# Recognition of a Pseudomonas DUF3077 protein by an antibody Fv

The surface covered by this antibody Fv was mostly helical, mixing acidic side chains with nonpolar patches and an exposed histidine. It belonged to a DUF3077 domain-containing protein from Pseudomonas. All structures and binding effects described here were predicted, and none was measured.

Target sequence: MAGSREIALEQALIALIAAAEESDVDMHAWLGKATSYIMDSGGHFNLGSAYSVRACKEISDAHADVLTRIEAD

Starting Fv: VH: QVQLVQSGAEVKKPGASVKVSCKASGYTITRHELHWVRQAPGQGLEWMGRIGRKKGTVKYAPRLQDRVTMTRDTSTSTVYMELSSLRSEDTAVYYCARLAQGPGKAYWGQGTTVTVSS VL: DVVMTQSPLSLPVTLGQPASISCKSSQSLDFSGGHTYLHWFQQRPGQSPRRLIYKVSNRDSGVPDRFSGSGSGTDFTLKISRVEAEDVGVYYCMQALQLPYTFGQGTRLEIK

Here is the predicted structure of the unmutated complex.
Amino acid sequence: MAGSREIALEQALIALIAAAEESDVDMHAWLGKATSYIMDSGGHFNLGSAYSVRACKEISDAHADVLTRIEAD
Amino acid sequence: QVQLVQSGAEVKKPGASVKVSCKASGYTITRHELHWVRQAPGQGLEWMGRIGRKKGTVKYAPRLQDRVTMTRDTSTSTVYMELSSLRSEDTAVYYCARLAQGPGKAYWGQGTTVTVSS
Amino acid sequence: DVVMTQSPLSLPVTLGQPASISCKSSQSLDFSGGHTYLHWFQQRPGQSPRRLIYKVSNRDSGVPDRFSGSGSGTDFTLKISRVEAEDVGVYYCMQALQLPYTFGQGTRLEIK
Repeated sequence: MAGSREIALEQALIALIAAAEESDVDMHAWLGKATSYIMDSGGHFNLGSAYSVRACKEISDAHADVLTRIEAD
Repeated sequence: QVQLVQSGAEVKKPGASVKVSCKASGYTITRHELHWVRQAPGQGLEWMGRIGRKKGTVKYAPRLQDRVTMTRDTSTSTVYMELSSLRSEDTAVYYCARLAQGPGKAYWGQGTTVTVSS
Repeated sequence: DVVMTQSPLSLPVTLGQPASISCKSSQSLDFSGGHTYLHWFQQRPGQSPRRLIYKVSNRDSGVPDRFSGSGSGTDFTLKISRVEAEDVGVYYCMQALQLPYTFGQGTRLEIK
């Protein structure tokens, strides 16, 4: 079961991505950089390799969700 | 219904400029990107650039960035593409399009034929 | 720029028979998490293009289920299970992962 913290973090992620999309950020470039931070095992922003692929998936899924909502009228 | 209606055909001489309009109806143009795509006779499609959502940030194809300008007038819901220093290879049909990456519908204008001849 | 290469460029097909169009990209179009930004468009004679399939395999509403897309990474395929007369036109793949967006050369589908 998803805990209240997981729901809150998902909401925060979606809101941050939506704000960037509506600010005309080059999203694939920007999120590509974010995923590179996660996958850089020696980098400041890698919090451990066990969840790196899943964290990248969560980012890309959230972006796809934002696009769906924005692209609907 | 969403509709994109473009200005009429143009005939230009080399060295001139052309400005094509794309009037949008059925949606708010600051909520969606609008793209320009051209198609030379008997050829494929070439992406030229886009104007963004709320801020209207423009991104141009590098091959054209020195000659293309995209602007919009939100009060008339119209987007413009201007191409300067025209050459014969700029002869094409120019389309405006509201593209989507996901299940939201994509919409295309009817196309504007631009002919550049000496 | 990501180069998109289609084959064949000309595809004569007998009515009711299957058709298959290949599209290859010079770079992977996979973003992450199964999101691959490859789209397919159809342009009927004298008409503006329309999108058929987004993100490799998702049919747009109103597109017949005889159209299907598959692939990943750099290799993609559009299939029509049984070609009908209304399918005549030019088919383009497009990558929308990186700017500038780029199209394949087009595949002209004709009834022979």

Numbering is sequential along each chain. Antibody residues are marked heavy or light, and unmarked residues are the target's. Initially, the heavy chain lay against E21, S23, D24 and the helix from L67 to E71, while the light chain covered the regions around H28 and S60. Each variant was compared with the parent sequence, the best design up to that point.

1. Predicted binding after heavy K55->G and light H35->N was much weaker. Heavy K55 had rested on S23, and light H35 had lain against S60 and hydrogen-bonded to D61. The variant could not be placed reliably, so the effects of its mutations could not be separated. The parent sequence stayed.

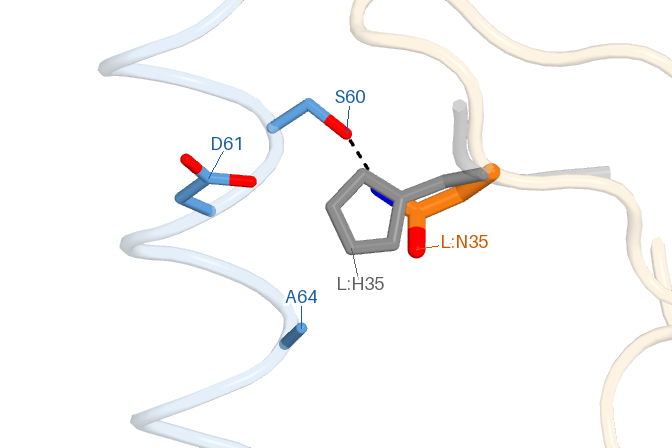
Light H35->N beside S60, D61 and A64, with the old side chain gray, the new one orange and target residues blue. Each close-up shows one of several predicted models, with close polar atoms joined by dashes; the text goes by what most predictions agree on, which may be fewer bonds.

2. Introducing heavy Q101->K, heavy G104->W and light F31->H gave a steep decline in modelled binding. Heavy Q101 had contacted L67 and E71, heavy G104 had grazed E71, and light F31 had covered H28, L31, G32 and S60. No dependable complex emerged. Added bulk in CDR-H3 or a more polar ring in CDR-L1 may have been responsible.

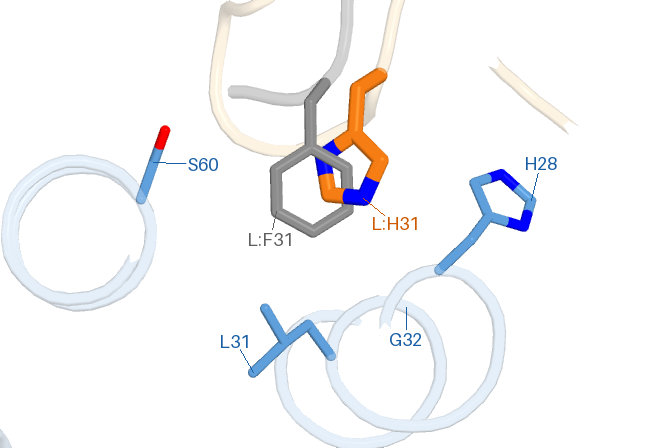
Light F31->H with H28, L31, G32 and S60.

3. Heavy A100->T with light H35->N was expected to raise affinity, and both entered the parent sequence. The threonine lay against E71 as alanine had. The asparagine kept a hydrogen bond to D61 and added bonds to the side chain and backbone of S60, suggesting that an amide, both donor and acceptor, suited this polar patch. Heavy K55->G thus became the likelier cause of the loss in variant 1.

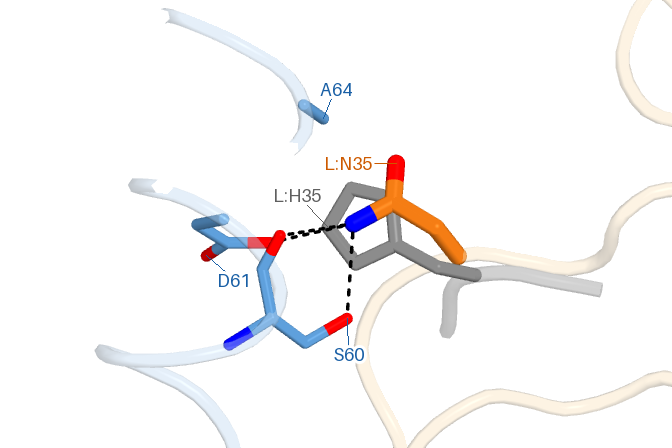
Light H35->N with S60, D61 and A64.

4. When heavy G102->I and light G34->Y were introduced, computed binding weakened greatly. The isoleucine touched L67, but the backbone hydrogen bond from heavy G102 to E71 was gone. The tyrosine reached V53, C56 and K57. Heavy-chain contacts around I70 and E71 also rearranged, so the larger side chains may have disturbed the overall fit.

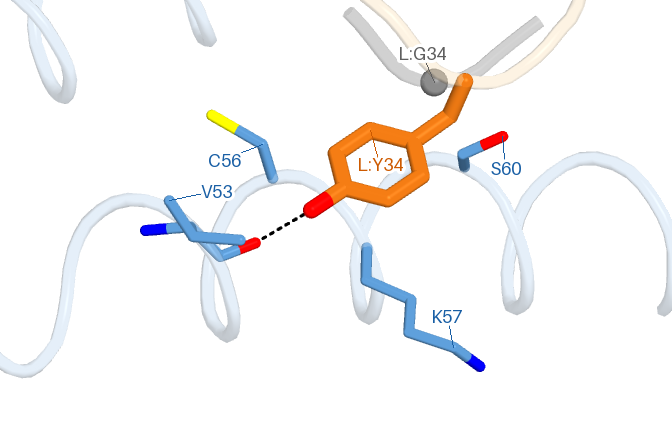
Light G34->Y with V53, C56, K57 and S60, the old binder overlaid on the new pose.

5. Heavy R53->Y with heavy Q101->N brought a large predicted impairment. Heavy R53 had formed a salt bridge with E21 and leaned on I70, while heavy Q101 had lain against L67. No reliable arrangement was found, but tyrosine could not supply the positive charge, and the shorter asparagine may have fallen short of L67.

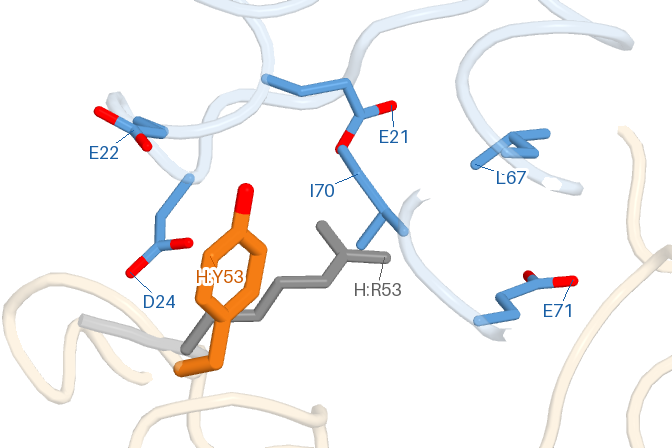
Heavy R53->Y overlaid on the earlier pose, near E21, D24, I70 and E71.

6. Against the parent sequence, the variant with heavy R53->L and heavy R98->K was predicted to bind far more weakly. These arginines had paired with E21 and D73, respectively. The variant's placement was uncertain. Because lysine kept its charge and leucine did not, suspicion again fell on heavy R53, although it was never mutated alone.

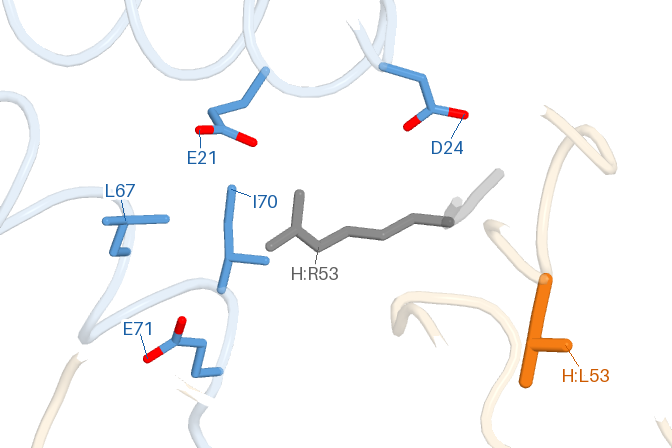
Heavy R53->L overlaid on the earlier pose, near E21, D24, L67 and I70.

7. Modelled binding after heavy R31->K, heavy G56->K and light L99->V was much weaker. Heavy R31 and light L99 had only brushed I70 and D26, whereas the backbone of heavy G56 had hydrogen-bonded to D24. No trustworthy complex was obtained, but a side chain in place of that glycine may have distorted CDR-H2.

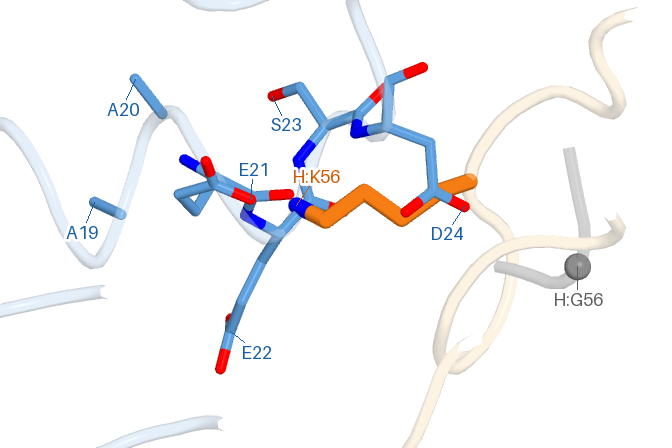
Heavy G56->K overlaid on the earlier pose, beside A19 through D24.

8. Introducing heavy R50->F and heavy G56->V produced a sharp decline in predicted binding. Heavy R50 had made only glancing contact with D24, and the variant found no convincing position. Another loss involving heavy G56 suggested that the loop needed glycine's small size or flexibility, though removing a positive charge near D24 could also have mattered.

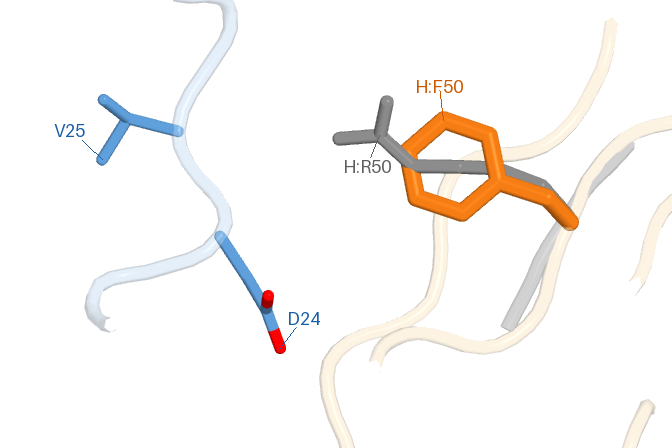
Heavy R50->F overlaid on the earlier pose, beside D24 and V25.

9. Heavy Q101->K, light S32->L and light L97->E were together expected to raise affinity, and all were carried forward. The lysine preserved the contacts with L67 and E71 while bringing positive charge to an acidic region. The leucine extended from C56 to T35, and the glutamate hydrogen-bonded to H28 through its side chain, replacing a backbone bond. These changes apparently outweighed the loss of backbone bonds from heavy R53, G56 and T57 to D24. The lysine now seemed an unlikely culprit in variant 2.

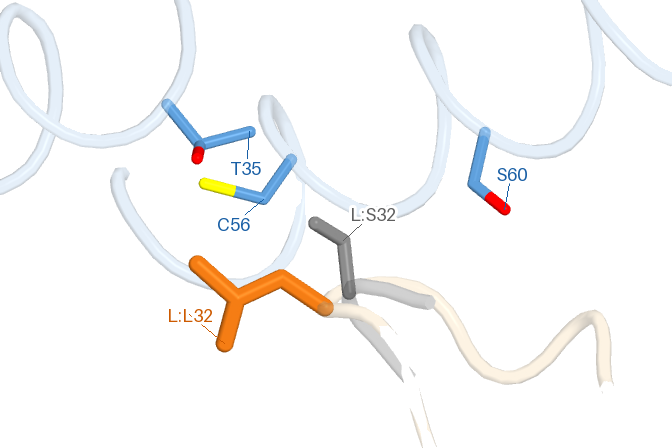
Light S32->L with T35, C56 and S60.

10. When heavy T28->I and light G33->A were introduced, computed binding stayed about the same. Neither residue at heavy 28 engaged the target steadily. The alanine met K57 and formed a backbone hydrogen bond to S60, but these additions brought no evident benefit, and neither mutation was kept.

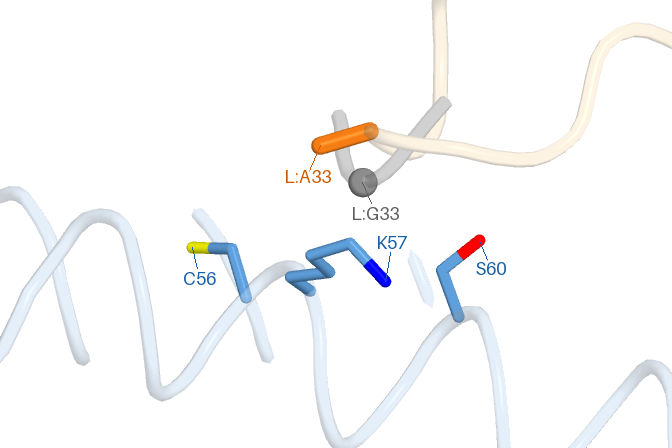
Light G33->A with C56, K57 and S60.

11. Heavy T57->R with light F31->Q was predicted to make little difference. The arginine stayed against D24 but hydrogen-bonded to the S23 backbone instead. The glutamine gave up the ring's packing against H28, L31 and G32 for a hydrogen bond to S60. Gains and losses may have cancelled, and the parent sequence stood.

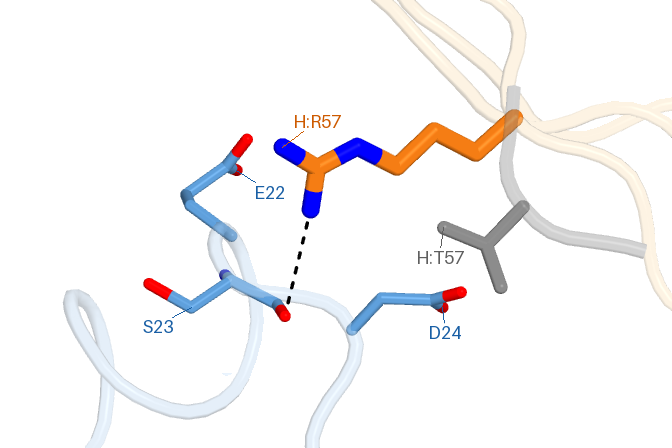
Heavy T57->R with E22, S23 and D24.

12. The variant with heavy R31->K and light E97->D bound about as well as the parent sequence in the model. The lysine remained at the edge of I70. The shorter aspartate lost its packing against H28 but retained the hydrogen bond, suggesting that either carboxylate could serve. Neither mutation was adopted.

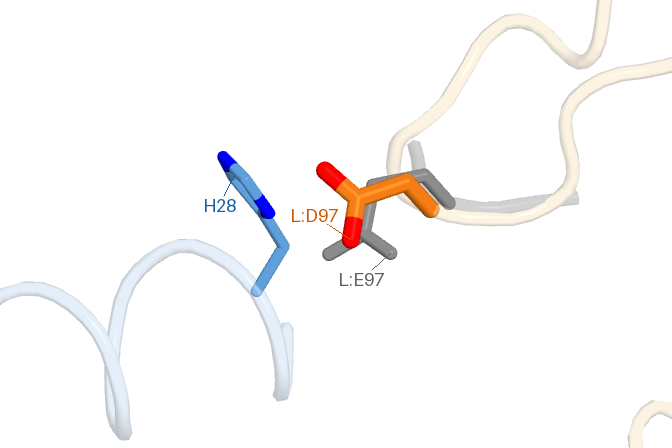
Light E97->D with H28.

13. Predicted binding after heavy R98->Y, heavy P103->T and light G33->I was weaker. The tyrosine forfeited the salt bridge to D73, and heavy K101 lost contact with L67. The threonine stayed on T68 and added a backbone bond to E71, while the isoleucine made the same contacts as alanine in variant 10. Losing heavy R98 was a plausible cause, even though heavy R31 now paired with D73.

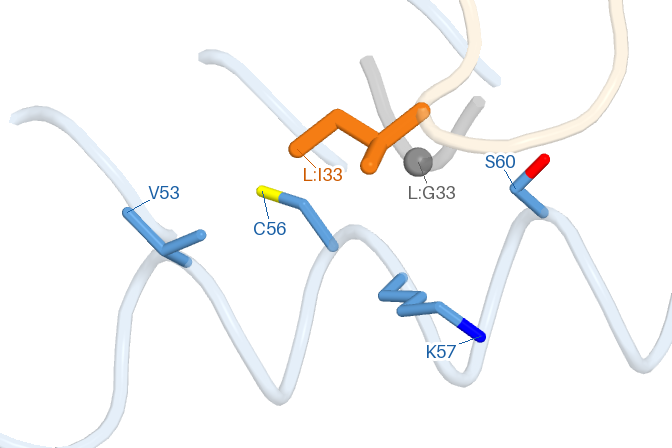
Light G33->I with V53, C56, K57 and S60.

14. Introducing heavy G104->P and light Y37->F led to a decline in modelled binding. The proline settled against E71 and the phenylalanine still met L67, so the contacts did not explain the result. As in variant 2, heavy G104 had been replaced, hinting at a need for glycine, but the missing tyrosine hydroxyl could also have contributed.

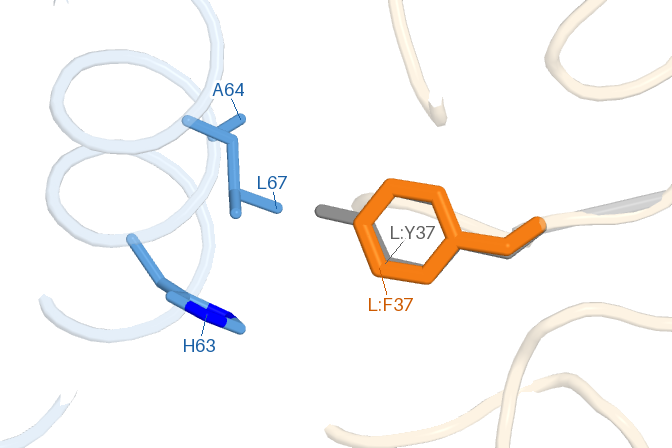
Light Y37->F with H63, A64 and L67.

15. Heavy E33->K with heavy A106->V was expected to raise affinity, and both joined the parent sequence. Heavy E33 had no steady partner at this stage, and in the starting design it had sat near the like-charged E21. Lysine formed a salt bridge with that glutamate. Heavy 106 made no steady target contact before or after, so the charge reversal was the likelier explanation, though it was not tested alone.

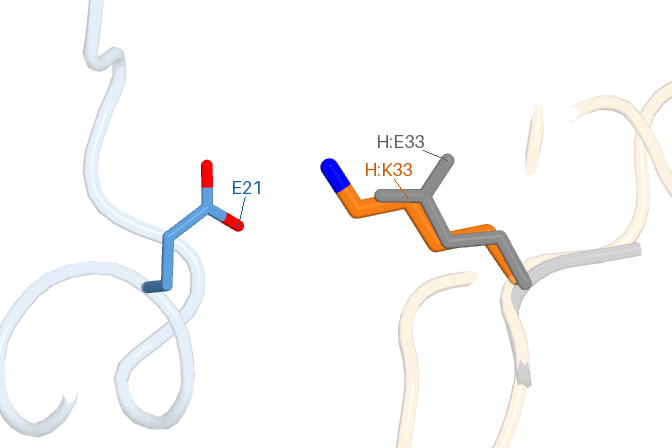
Heavy E33->K with E21.

16. When heavy R31->M and heavy H32->E were introduced, computed binding weakened. The methionine, like the arginine, scarcely reached I70. Heavy H32 had rested on E71, and glutamate put a negative charge beside that carboxylate. Repulsion, perhaps compounded by the loss of arginine's charge, offered a reasonable explanation. Both mutations were discarded.

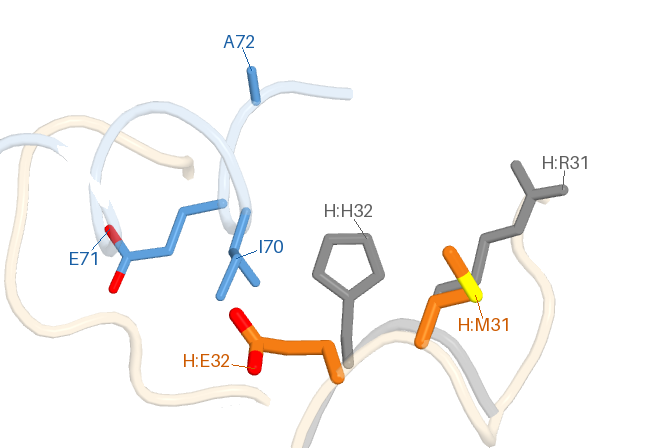
Heavy H32->E and heavy R31->M with I70, E71 and A72.

The best design was variant 15, which had a confidently modelled interface and was predicted to bind far better than the starting Fv. It carried heavy E33->K, A100->T, Q101->K and A106->V, together with light S32->L, H35->N and L97->E.

Final Fv: VH: QVQLVQSGAEVKKPGASVKVSCKASGYTITRHKLHWVRQAPGQGLEWMGRIGRKKGTVKYAPRLQDRVTMTRDTSTSTVYMELSSLRSEDTAVYYCARLTKGPGKVYWGQGTTVTVSS VL: DVVMTQSPLSLPVTLGQPASISCKSSQSLDFLGGNTYLHWFQQRPGQSPRRLIYKVSNRDSGVPDRFSGSGSGTDFTLKISRVEAEDVGVYYCMQAEQLPYTFGQGTRLEIK

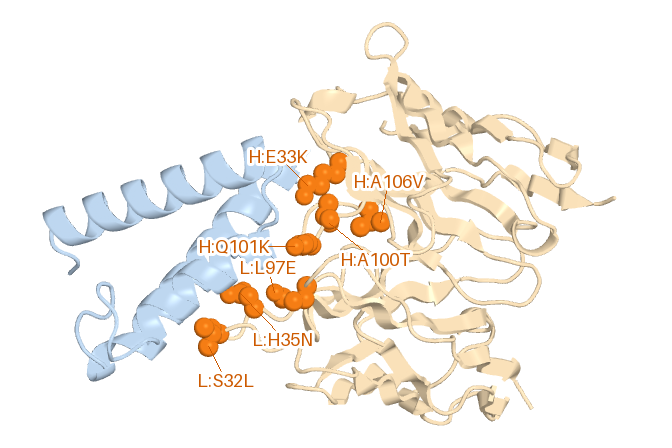
The final complex, with the target pale blue, the binder pale orange and side chains that differ from the start as orange spheres.

On the heavy chain, the predictions favored positive charge facing the target's acidic residues: heavy K33 and R53 at E21, heavy R98 at D73, and heavy K101 along L67 near E71. On the light chain, they favored an amide at light 35 for S60 and D61, a carboxylate at light 97 for H28, and a nonpolar side chain at light 32 against T35. Light 31 and heavy 57 accepted a joint exchange for other side chains able to hydrogen-bond.

They disfavored an acid at heavy 32, the loss of positive charge at heavy 53, 55 or 98, and replacement of the glycines at heavy 56, 102 and 104 or light 34. Extra contacts alone did not reliably improve predicted binding. Because every variant combined mutations, each preference for a single position remained an inference.